The target is a MoaD/ThiS family protein from Nesterenkonia.

Target sequence: MGEVTVRLYAAAAEAAGTHQLGLQLPHDPAPLQQLITQLQKTVPAASDSATSSSTAASGTSPSLQRVCDQSSFLINGTRAAVDTGQVRAGDVVDVLPPFAGG

Starting nanobody, numbered sequentially along the chain: EVQLVESGGGLVQAGDSLRLSCTASGRTSSIYAMAWFRQAPGKEREFVSVIYWKEGIWDYADSVRGRFSISADSAKNTVYLQMNSLKPEDTAVYYCAVQLGRRSRLTYGPEAYDHWGQGTQVTVSS

This is the structural model for those sequences.
Amino acid sequence: MGEVTVRLYAAAAEAAGTHQLGLQLPHDPAPLQQLITQLQKTVPAASDSATSSSTAASGTSPSLQRVCDQSSFLINGTRAAVDTGQVRAGDVVDVLPPFAGG
Amino acid sequence: EVQLVESGGGLVQAGDSLRLSCTASGRTSSIYAMAWFRQAPGKEREFVSVIYWKEGIWDYADSVRGRFSISADSAKNTVYLQMNSLKPEDTAVYYCAVQLGRRSRLTYGPEAYDHWGQGTQVTVSS
Repeated sequence: MGEVTVRLYAAAAEAAGTHQLGLQLPHDPAPLQQLITQLQKTVPAASDSATSSSTAASGTSPSLQRVCDQSSFLINGTRAAVDTGQVRAGDVVDVLPPFAGG
Repeated sequence: EVQLVESGGGLVQAGDSLRLSCTASGRTSSIYAMAWFRQAPGKEREFVSVIYWKEGIWDYADSVRGRFSISADSAKNTVYLQMNSLKPEDTAVYYCAVQLGRRSRLTYGPEAYDHWGQGTQVTVSS
């Protein structure tokens, strides 16, 4: 069992409803992509159902999945690529949404 | 239906530790989140900690971060609140609460919780 601190910024914090979470890794180490997928599936979305409500219209924030798809990631302060990064127990992961255009 | 039973409260001295537990029974498979709240005399009920045990997420109120620790034993449908370095200001009735079914967002207010325990008194003397 491994525990990671995930810090969420700007649109990512808004989508998740908090700026920091404790998150349990299923394996140590684990691919960064796996952590991001776990975060997206684990943190509830703003909408209850895609077919019964529109998430693109006014009144709801973008899903954490959409925000993460366009975000950069740091592992312990160092930029990591989603396809090659590795996280270990005790790591701090920062989720940084894009600078321009939103 | 879900019933919640808290235990572990008591009278301790400042600096002591205490562990609260809350056991859920009934339709526990519908539990989405379990949380601890507390209410001091003359004050409103305040959030202490929450765990989404099936999803591996947890959080704390800033006033207890670093001193309190939430954990779960899913085999026993039990959550624990380990309270270290207790202060007189931690004196309160501590309530366990559950959120049934998934909500559209993480929930920190008491109005988002469906069932509550009876509360257990924690008193910290100087």

All structures and binding effects here were computational predictions, not experimental measurements.

## Variant 1

When Trp58Val + Arg102Glu was introduced, the predicted complex was much weaker. In the binder's CDR2, Trp58 had lain against target Glu3, Gly22, Leu23 and Gln24, with a backbone hydrogen bond to Gly22, while Arg102 in CDR3 had touched target Pro44. No reliable pose emerged, perhaps because valine covers far less surface than tryptophan. The starting nanobody remained the working design.

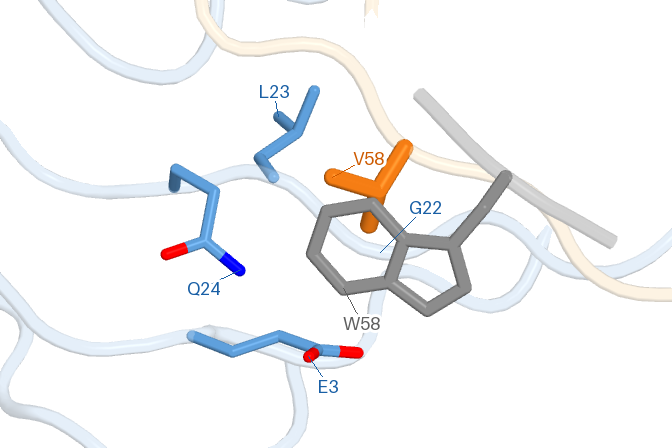
Trp58Val near target Glu3, Gly22, Leu23 and Gln24, with the old side chain gray, the new one orange and target residues blue. Only one of the repeated predictions is pictured each time, with dashes for its possible hydrogen bonds; the text counts only contacts that most of the models share.

## Variant 2

With Glu55Ala + Ile57Leu + Arg102Pro applied, predicted binding went down sharply. Binder Glu55 and Ile57 had both rested on the target's helical Thr42, and Ile57 also on Leu21 in a strand. Shortening one and reshaping the other may have loosened this patch, but the variant could not be placed with confidence.

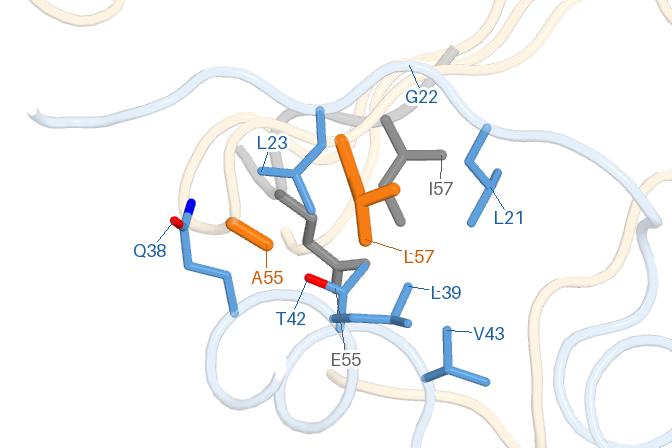
Ile57Leu and Glu55Ala near target Leu21, Leu39 and Thr42.

## Variant 3

Tyr32Asn + Arg103Gln + Leu106Val greatly worsened modelled binding and left the pose uncertain. Binder Tyr32, in CDR1, and Arg103 had only grazed target Thr42 and Pro44, respectively. Binder Leu106 had packed against target Leu21, which a shorter valine might struggle to reach.

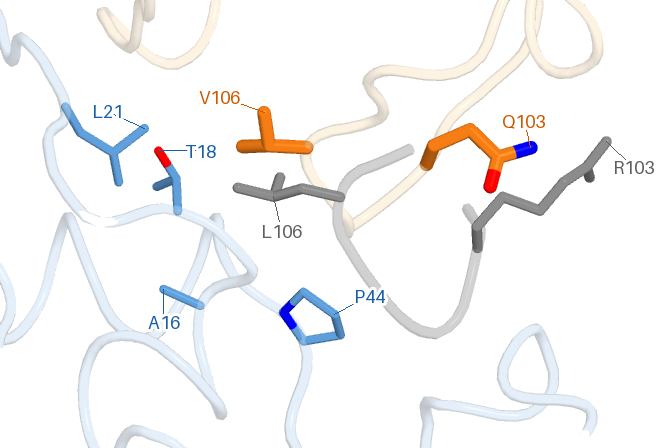
Leu106Val and Arg103Gln near target Ala16, Thr18, Leu21 and Pro44.

## Variant 4

Predicted engagement of the target by the Glu55Tyr + Gly101Arg variant intensified greatly. Where Glu55 had met only target Thr42, Tyr55 lay against both Lys41 and Thr42, and its backbone hydrogen-bonded to Gln38. Binder Tyr32 and Tyr52 also gained contacts with Thr42, and Ile57 with target Leu39.

An aromatic ring offers a broad face to the nonpolar parts of lysine and threonine, which plausibly helped seat the binder on this helix. Arg101, like the glycine before it, made no steady contact, though a contribution could not be excluded. Both replacements entered the working design.

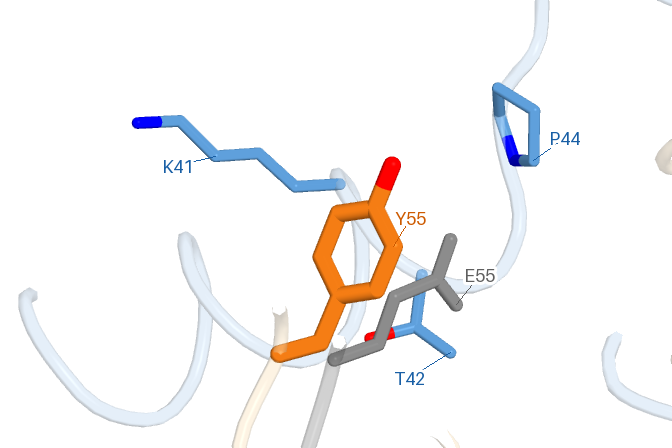
Glu55Tyr near target Lys41, Thr42 and Pro44.

## Variant 5

Gly56Ala + Arg105Asn + Leu106Tyr appeared to impair predicted binding. Ala56 kept the backbone hydrogen bond to target Gln24 and added packing there. Tyr106 kept its backbone bond to target Ala16 and reached further, to Thr18, Leu39 and Thr42. However, Arg105 had formed a salt bridge and a hydrogen bond with target Glu14, whereas the short, neutral Asn105 merely rested on Ala16. That loss may have outweighed the added contacts, and the variant was set aside.

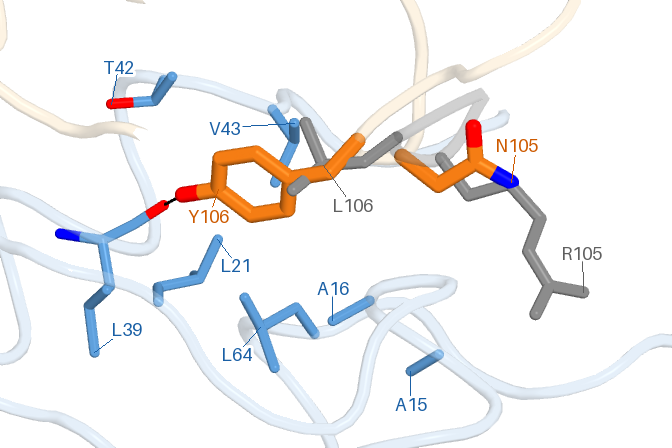
Leu106Tyr and Arg105Asn near target Ala16, Leu21, Leu39, Thr42 and Val43.

## Variant 6

When Ile57Leu + Thr107Val + Gly109Ser was introduced, the modelled complex was far weaker and had no dependable pose. Binder Thr107 and Gly109 had lacked steady contacts, while Ile57 had nestled among target Leu21, Leu23, Gln38, Leu39 and Thr42. Suspicion therefore fell on position 57, although the other replacements could have altered the shape of CDR3.

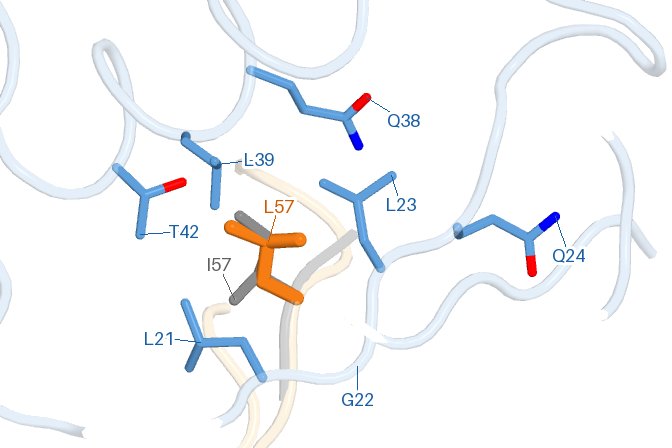
Ile57Leu, overlaid on the working design's pose, near target Leu21, Leu23, Leu39 and Thr42.

## Variant 7

With only Ile57Leu + Gly109Ser applied, predicted binding again fell steeply. Leu57 retained target Leu21 and Thr42 but lost Leu23, Gln38 and Leu39, and Ser109 made no steady contact. Leucine is as large as isoleucine but branches one carbon further from the backbone, so shape may have mattered here. Losing the flexible Gly109 remained another explanation.

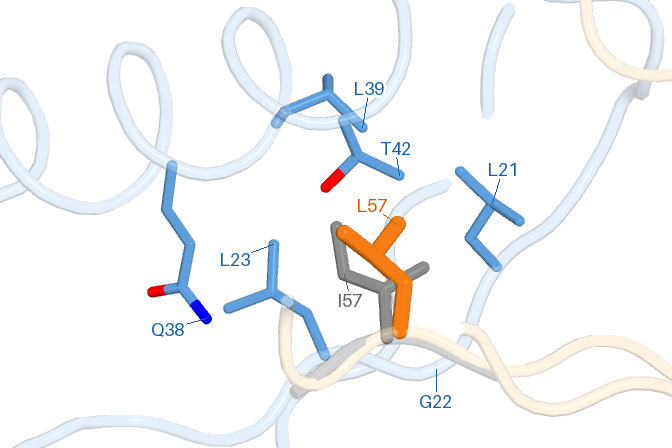
Ile57Leu near target Leu21, Leu23, Gln38, Leu39 and Thr42.

## Variant 8

Trp58Thr + Arg103Leu + Leu106Phe worsened computed binding severely. Binder Leu106 had packed against target Ala16, Leu21 and Val43, and Arg103 had only brushed Pro44. No credible pose showed what their successors did, but removing Trp58's broad ring from the target strand was a plausible cause.

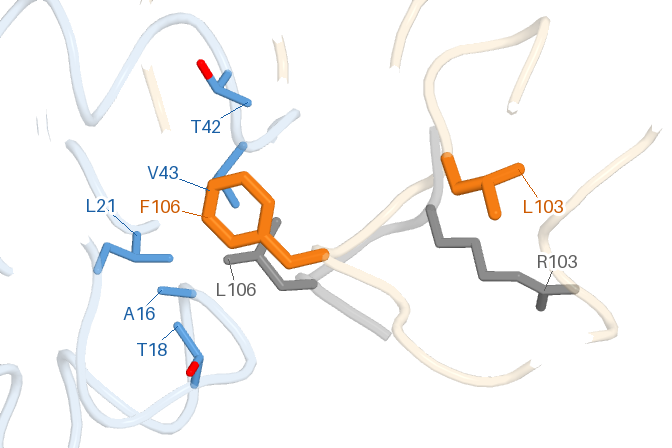
Leu106Phe and Arg103Leu near target Ala16, Leu21, Thr42 and Val43.

## Variant 9

Modelled engagement by the Tyr52His + Asp59Ser + Arg103Val variant waned greatly. His52 only skimmed target Thr42, where tyrosine had packed. Ser59 lost aspartate's hydrogen bond to target Thr18 and most of its contact with Leu21, and Val103 held no steady contact. Binder Tyr32 also lost its bond to Thr42. The smaller side chains seemed to loosen the interface, despite new contacts from binder Arg105 and Tyr108.

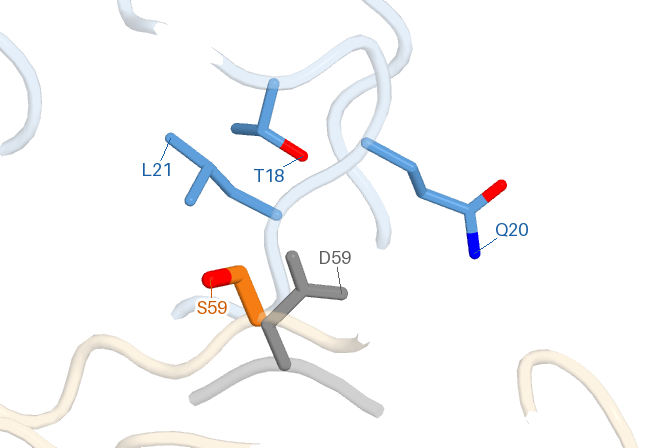
Asp59Ser near target Thr18, Gln20 and Leu21.

## Variant 10

Ile57Val + Arg102Pro + Arg103Tyr appeared to improve predicted binding. Val57 kept target Leu21, Leu23 and Thr42 but gave up Gln38 and Leu39. Pro102 still packed on target Pro44, without arginine's hydrogen bond to the Lys41 backbone, and Tyr103 only grazed Pro44, as before.

The contacts did not explain the gain. Valine preserves isoleucine's branching next to the backbone, and proline may have stiffened CDR3 in a useful shape, though it had not rescued variant 2. All three replacements were carried forward.

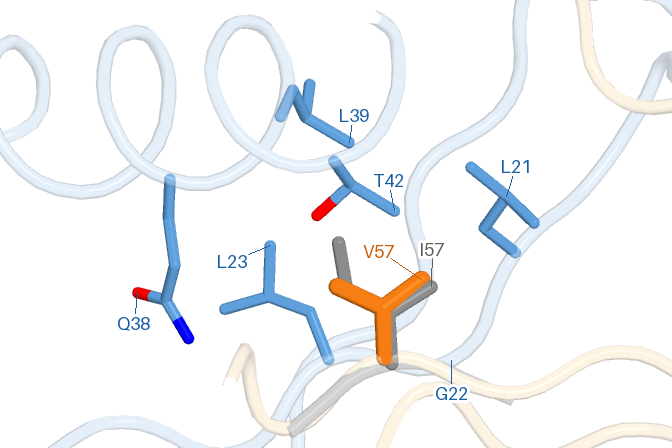
Ile57Val near target Leu21, Leu23, Leu39 and Thr42.

## Variant 11

When Trp58Thr + Ser104Ala was introduced, the computed complex was much weaker, with no trustworthy pose. Binder Ser104 had touched target Ala46, and Trp58 had still spanned Glu3 and Gly22 through Gln24. Threonine suits strands, but probably could not replace so much packing surface.

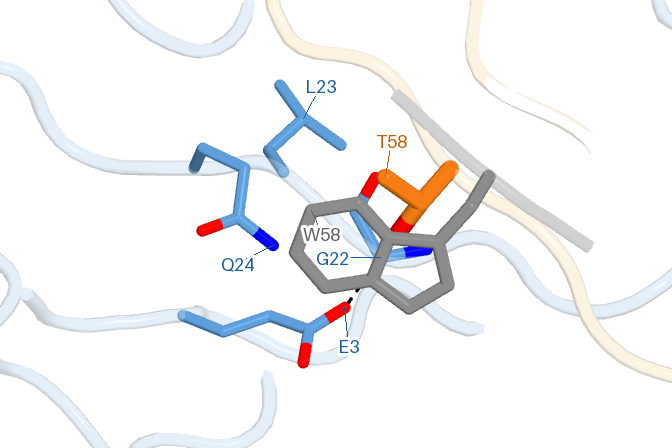
Trp58Thr near target Glu3, Gly22, Leu23 and Gln24.

## Variant 12

With Leu106Phe + Thr107Arg applied, predicted binding went up. Phe106 preserved leucine's backbone bond to target Ala16 and its packing on Ala16, Leu21 and Val43, and also reached Leu39 and Thr42. Binder Tyr32 gained a bond to the target's Lys41 backbone, and Pro102 a contact with Ser47. Position 107 made no steady contact before or after.

The larger ring probably filled this mostly hydrophobic patch better, which suggested that variant 8 had suffered from its other replacements. The pair joined the working design, their separate effects unknown.

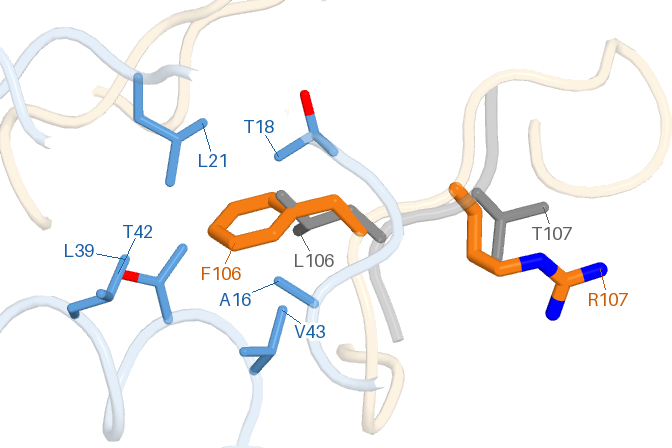
Leu106Phe and Thr107Arg, with target Ala16, Leu21, Leu39, Thr42 and Val43.

## Variant 13

Trp58Thr + Ser104Ala, now on the updated working design, again worsened predicted binding greatly. In that design, Ser104 had packed on target Ala45 and Asp48, bonding to Ser47 and Asp48 through its backbone and to Asp48 through its hydroxyl, which alanine lacks. The binder shifted, and neither Thr58 nor Ala104 held a steady contact. Binder Tyr103 and Arg105 also lost their bonds to target Ser47 and Glu14, respectively.

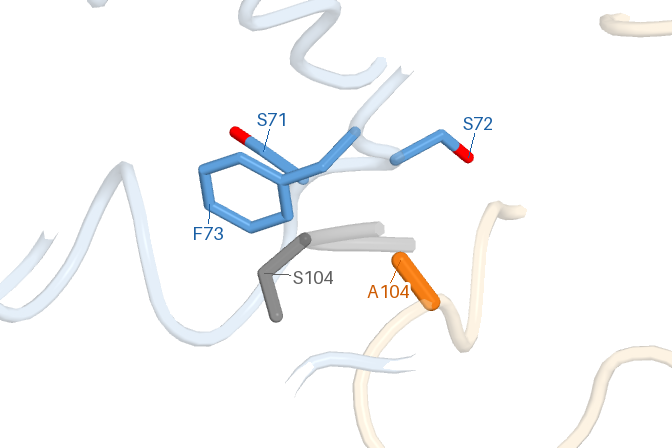
Ser104Ala, with the previous binder overlaid on the new pose, and target Ser71, Ser72 and Phe73.

## Variant 14

Predicted engagement by the Trp58Thr + Tyr113Phe variant waned sharply, and its pose was unresolved. Binder Tyr113 had made no steady target contact and lost only a hydroxyl. With Ser104 intact this time, the result pointed more directly to Trp58's packing along the target strand.

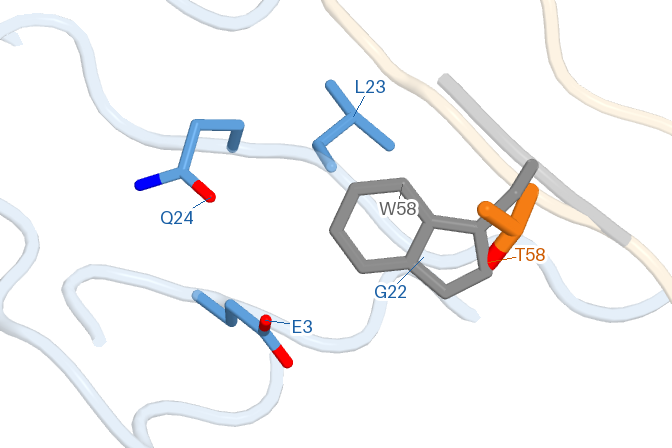
Trp58Thr, overlaid on the working design's pose, near target Glu3, Gly22, Leu23 and Gln24.

## Variant 15

Val57Leu + Tyr103Arg appeared to impair modelled binding severely, leaving no reliable pose. Val57 had packed on target Leu21, Leu23 and Thr42, and Tyr103 had bonded to target Ser47 through its backbone. Arginine had occupied position 103 in earlier working designs, whereas leucine at 57 had always accompanied a decline, making it the likelier cause.

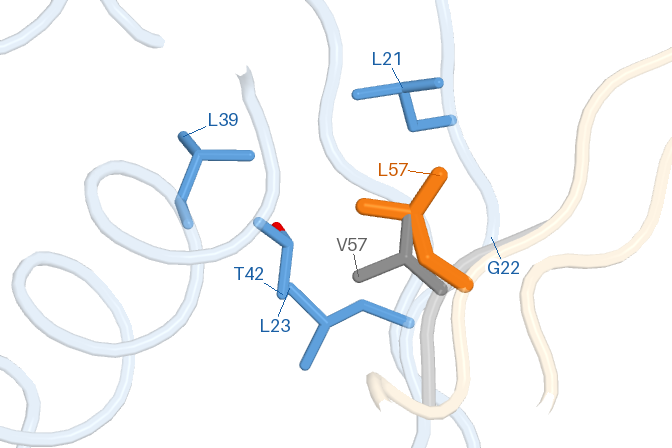
Val57Leu near target Leu21, Leu23, Leu39 and Thr42.

## Variant 16

When Trp58Thr + Ser104Ala + Tyr113Phe was introduced, the predicted complex was far weaker and could not be confidently placed. The variant removed both the ring lying on the target strand and the hydroxyl bonded to target Asp48. Because Ser104Ala had always come with Trp58Thr, its own cost remained unknown.

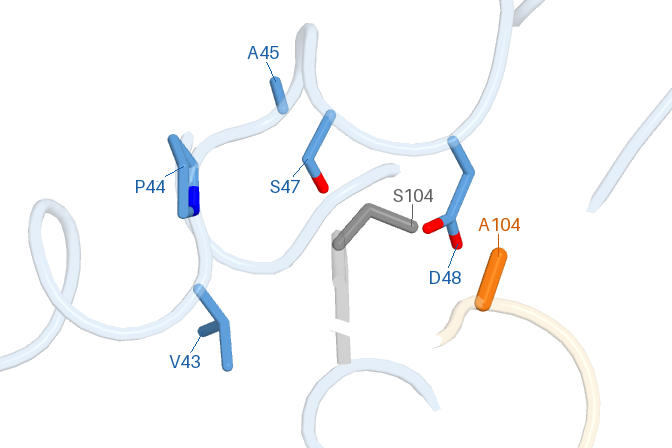
Ser104Ala, overlaid on the working design's pose, near target Ala45, Ser47 and Asp48.

## Variant 17

With Asp59Lys + Arg101Lys + Arg105Trp applied, computed binding dropped greatly and no convincing pose remained. Each original side chain had made a hydrogen bond: Asp59 to target Thr18, Arg101 to the Ser47 backbone, and Arg105 to the Glu14 backbone. Reversing a charge, shortening a donor and inserting a bulky ring could each have disrupted these bonds.

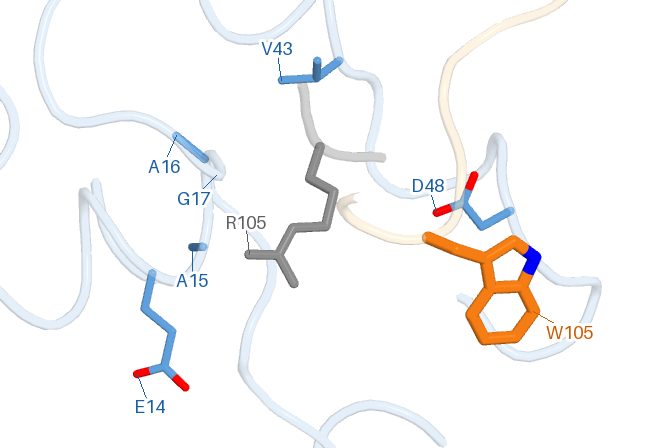
Arg105Trp, overlaid on the working design's pose, near target Glu14, Ala16 and Gly17.

## Variant 18

Gly56Ala + Tyr103Asp worsened predicted binding substantially. Ala56 again kept its backbone bond to target Gln24 and added packing. Asp103 lost tyrosine's backbone bond to target Ser47 and merely brushed Pro44, while binder Pro102 and Ser104 also lost contacts with that loop. A negative charge near target Asp48 may have been unfavorable, although Ala56 had now appeared in two weaker variants.

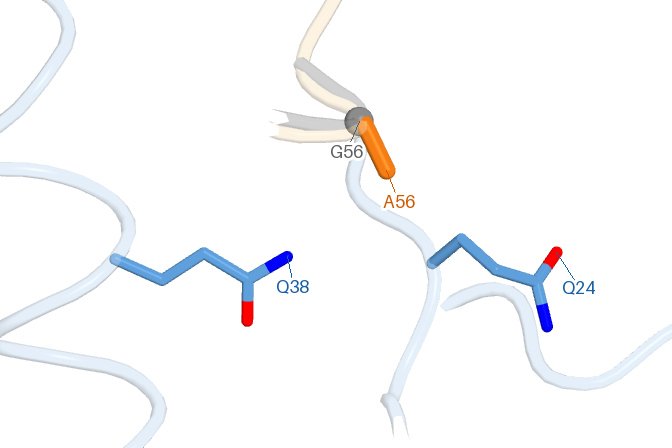
Gly56Ala near target Gln24 and Gln38.

## Variant 19

Modelled engagement by the Tyr55Gln + Trp58Thr variant waned greatly, without a dependable pose. Tyr55 had covered target Lys41 and Thr42, and Trp58 the strand around Gly22. Smaller polar residues probably could not supply that packing, though Trp58Thr might have sufficed to explain the decline.

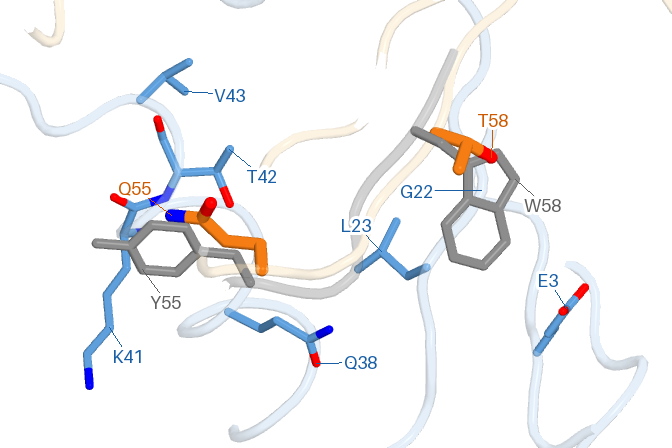
Trp58Thr and Tyr55Gln, overlaid on the working design's pose, near target Gly22, Leu23, Lys41 and Thr42.

## What the predictions favored

The best design was variant 12, carrying Glu55Tyr + Ile57Val + Gly101Arg + Arg102Pro + Arg103Tyr + Leu106Phe + Thr107Arg. Its interface was confidently modelled, and its predicted binding far exceeded that of the starting nanobody.

Final sequence: EVQLVESGGGLVQAGDSLRLSCTASGRTSSIYAMAWFRQAPGKEREFVSVIYWKYGVWDYADSVRGRFSISADSAKNTVYLQMNSLKPEDTAVYYCAVQLRPYSRFRYGPEAYDHWGQGTQVTVSS

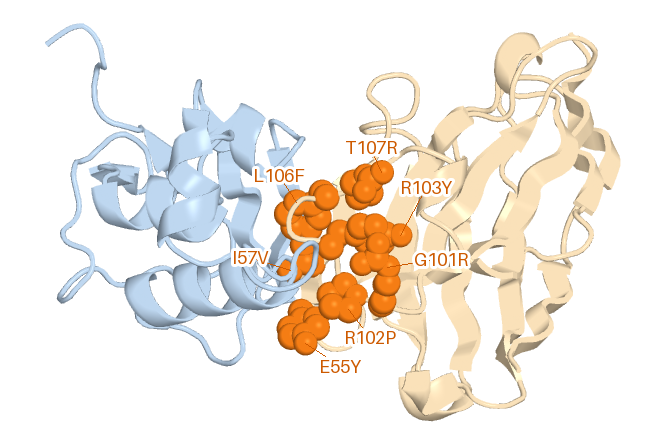
The final complex, with the target pale blue, the binder pale orange and side chains that differ from the start as orange spheres.

Along the target's strand, the predictions favored a CDR2 with backbone bonds from Gly56 and Trp58, a broad ring at 58, and Asp59 bonding to nearby target Thr18. Against the helix bearing target Lys41 and Thr42, they favored tyrosines at binder positions 32, 52 and 55. The hydrophobic patch around target Leu21 suited valine or isoleucine at 57 and phenylalanine at 106.

In CDR3, the favored arrangement placed Arg101, Pro102, Tyr103 and Ser104 along the target loop from Pro44 to Asp48, with Arg105 donating a hydrogen bond to target Glu14.

Replacements always came in groups, so these preferences were inferences. The predictions argued most consistently against a small residue at 58 or leucine at 57, and more tentatively against alanine at 56, a negative charge at 103, or removing the hydrogen-bonding side chains at 59 and 105.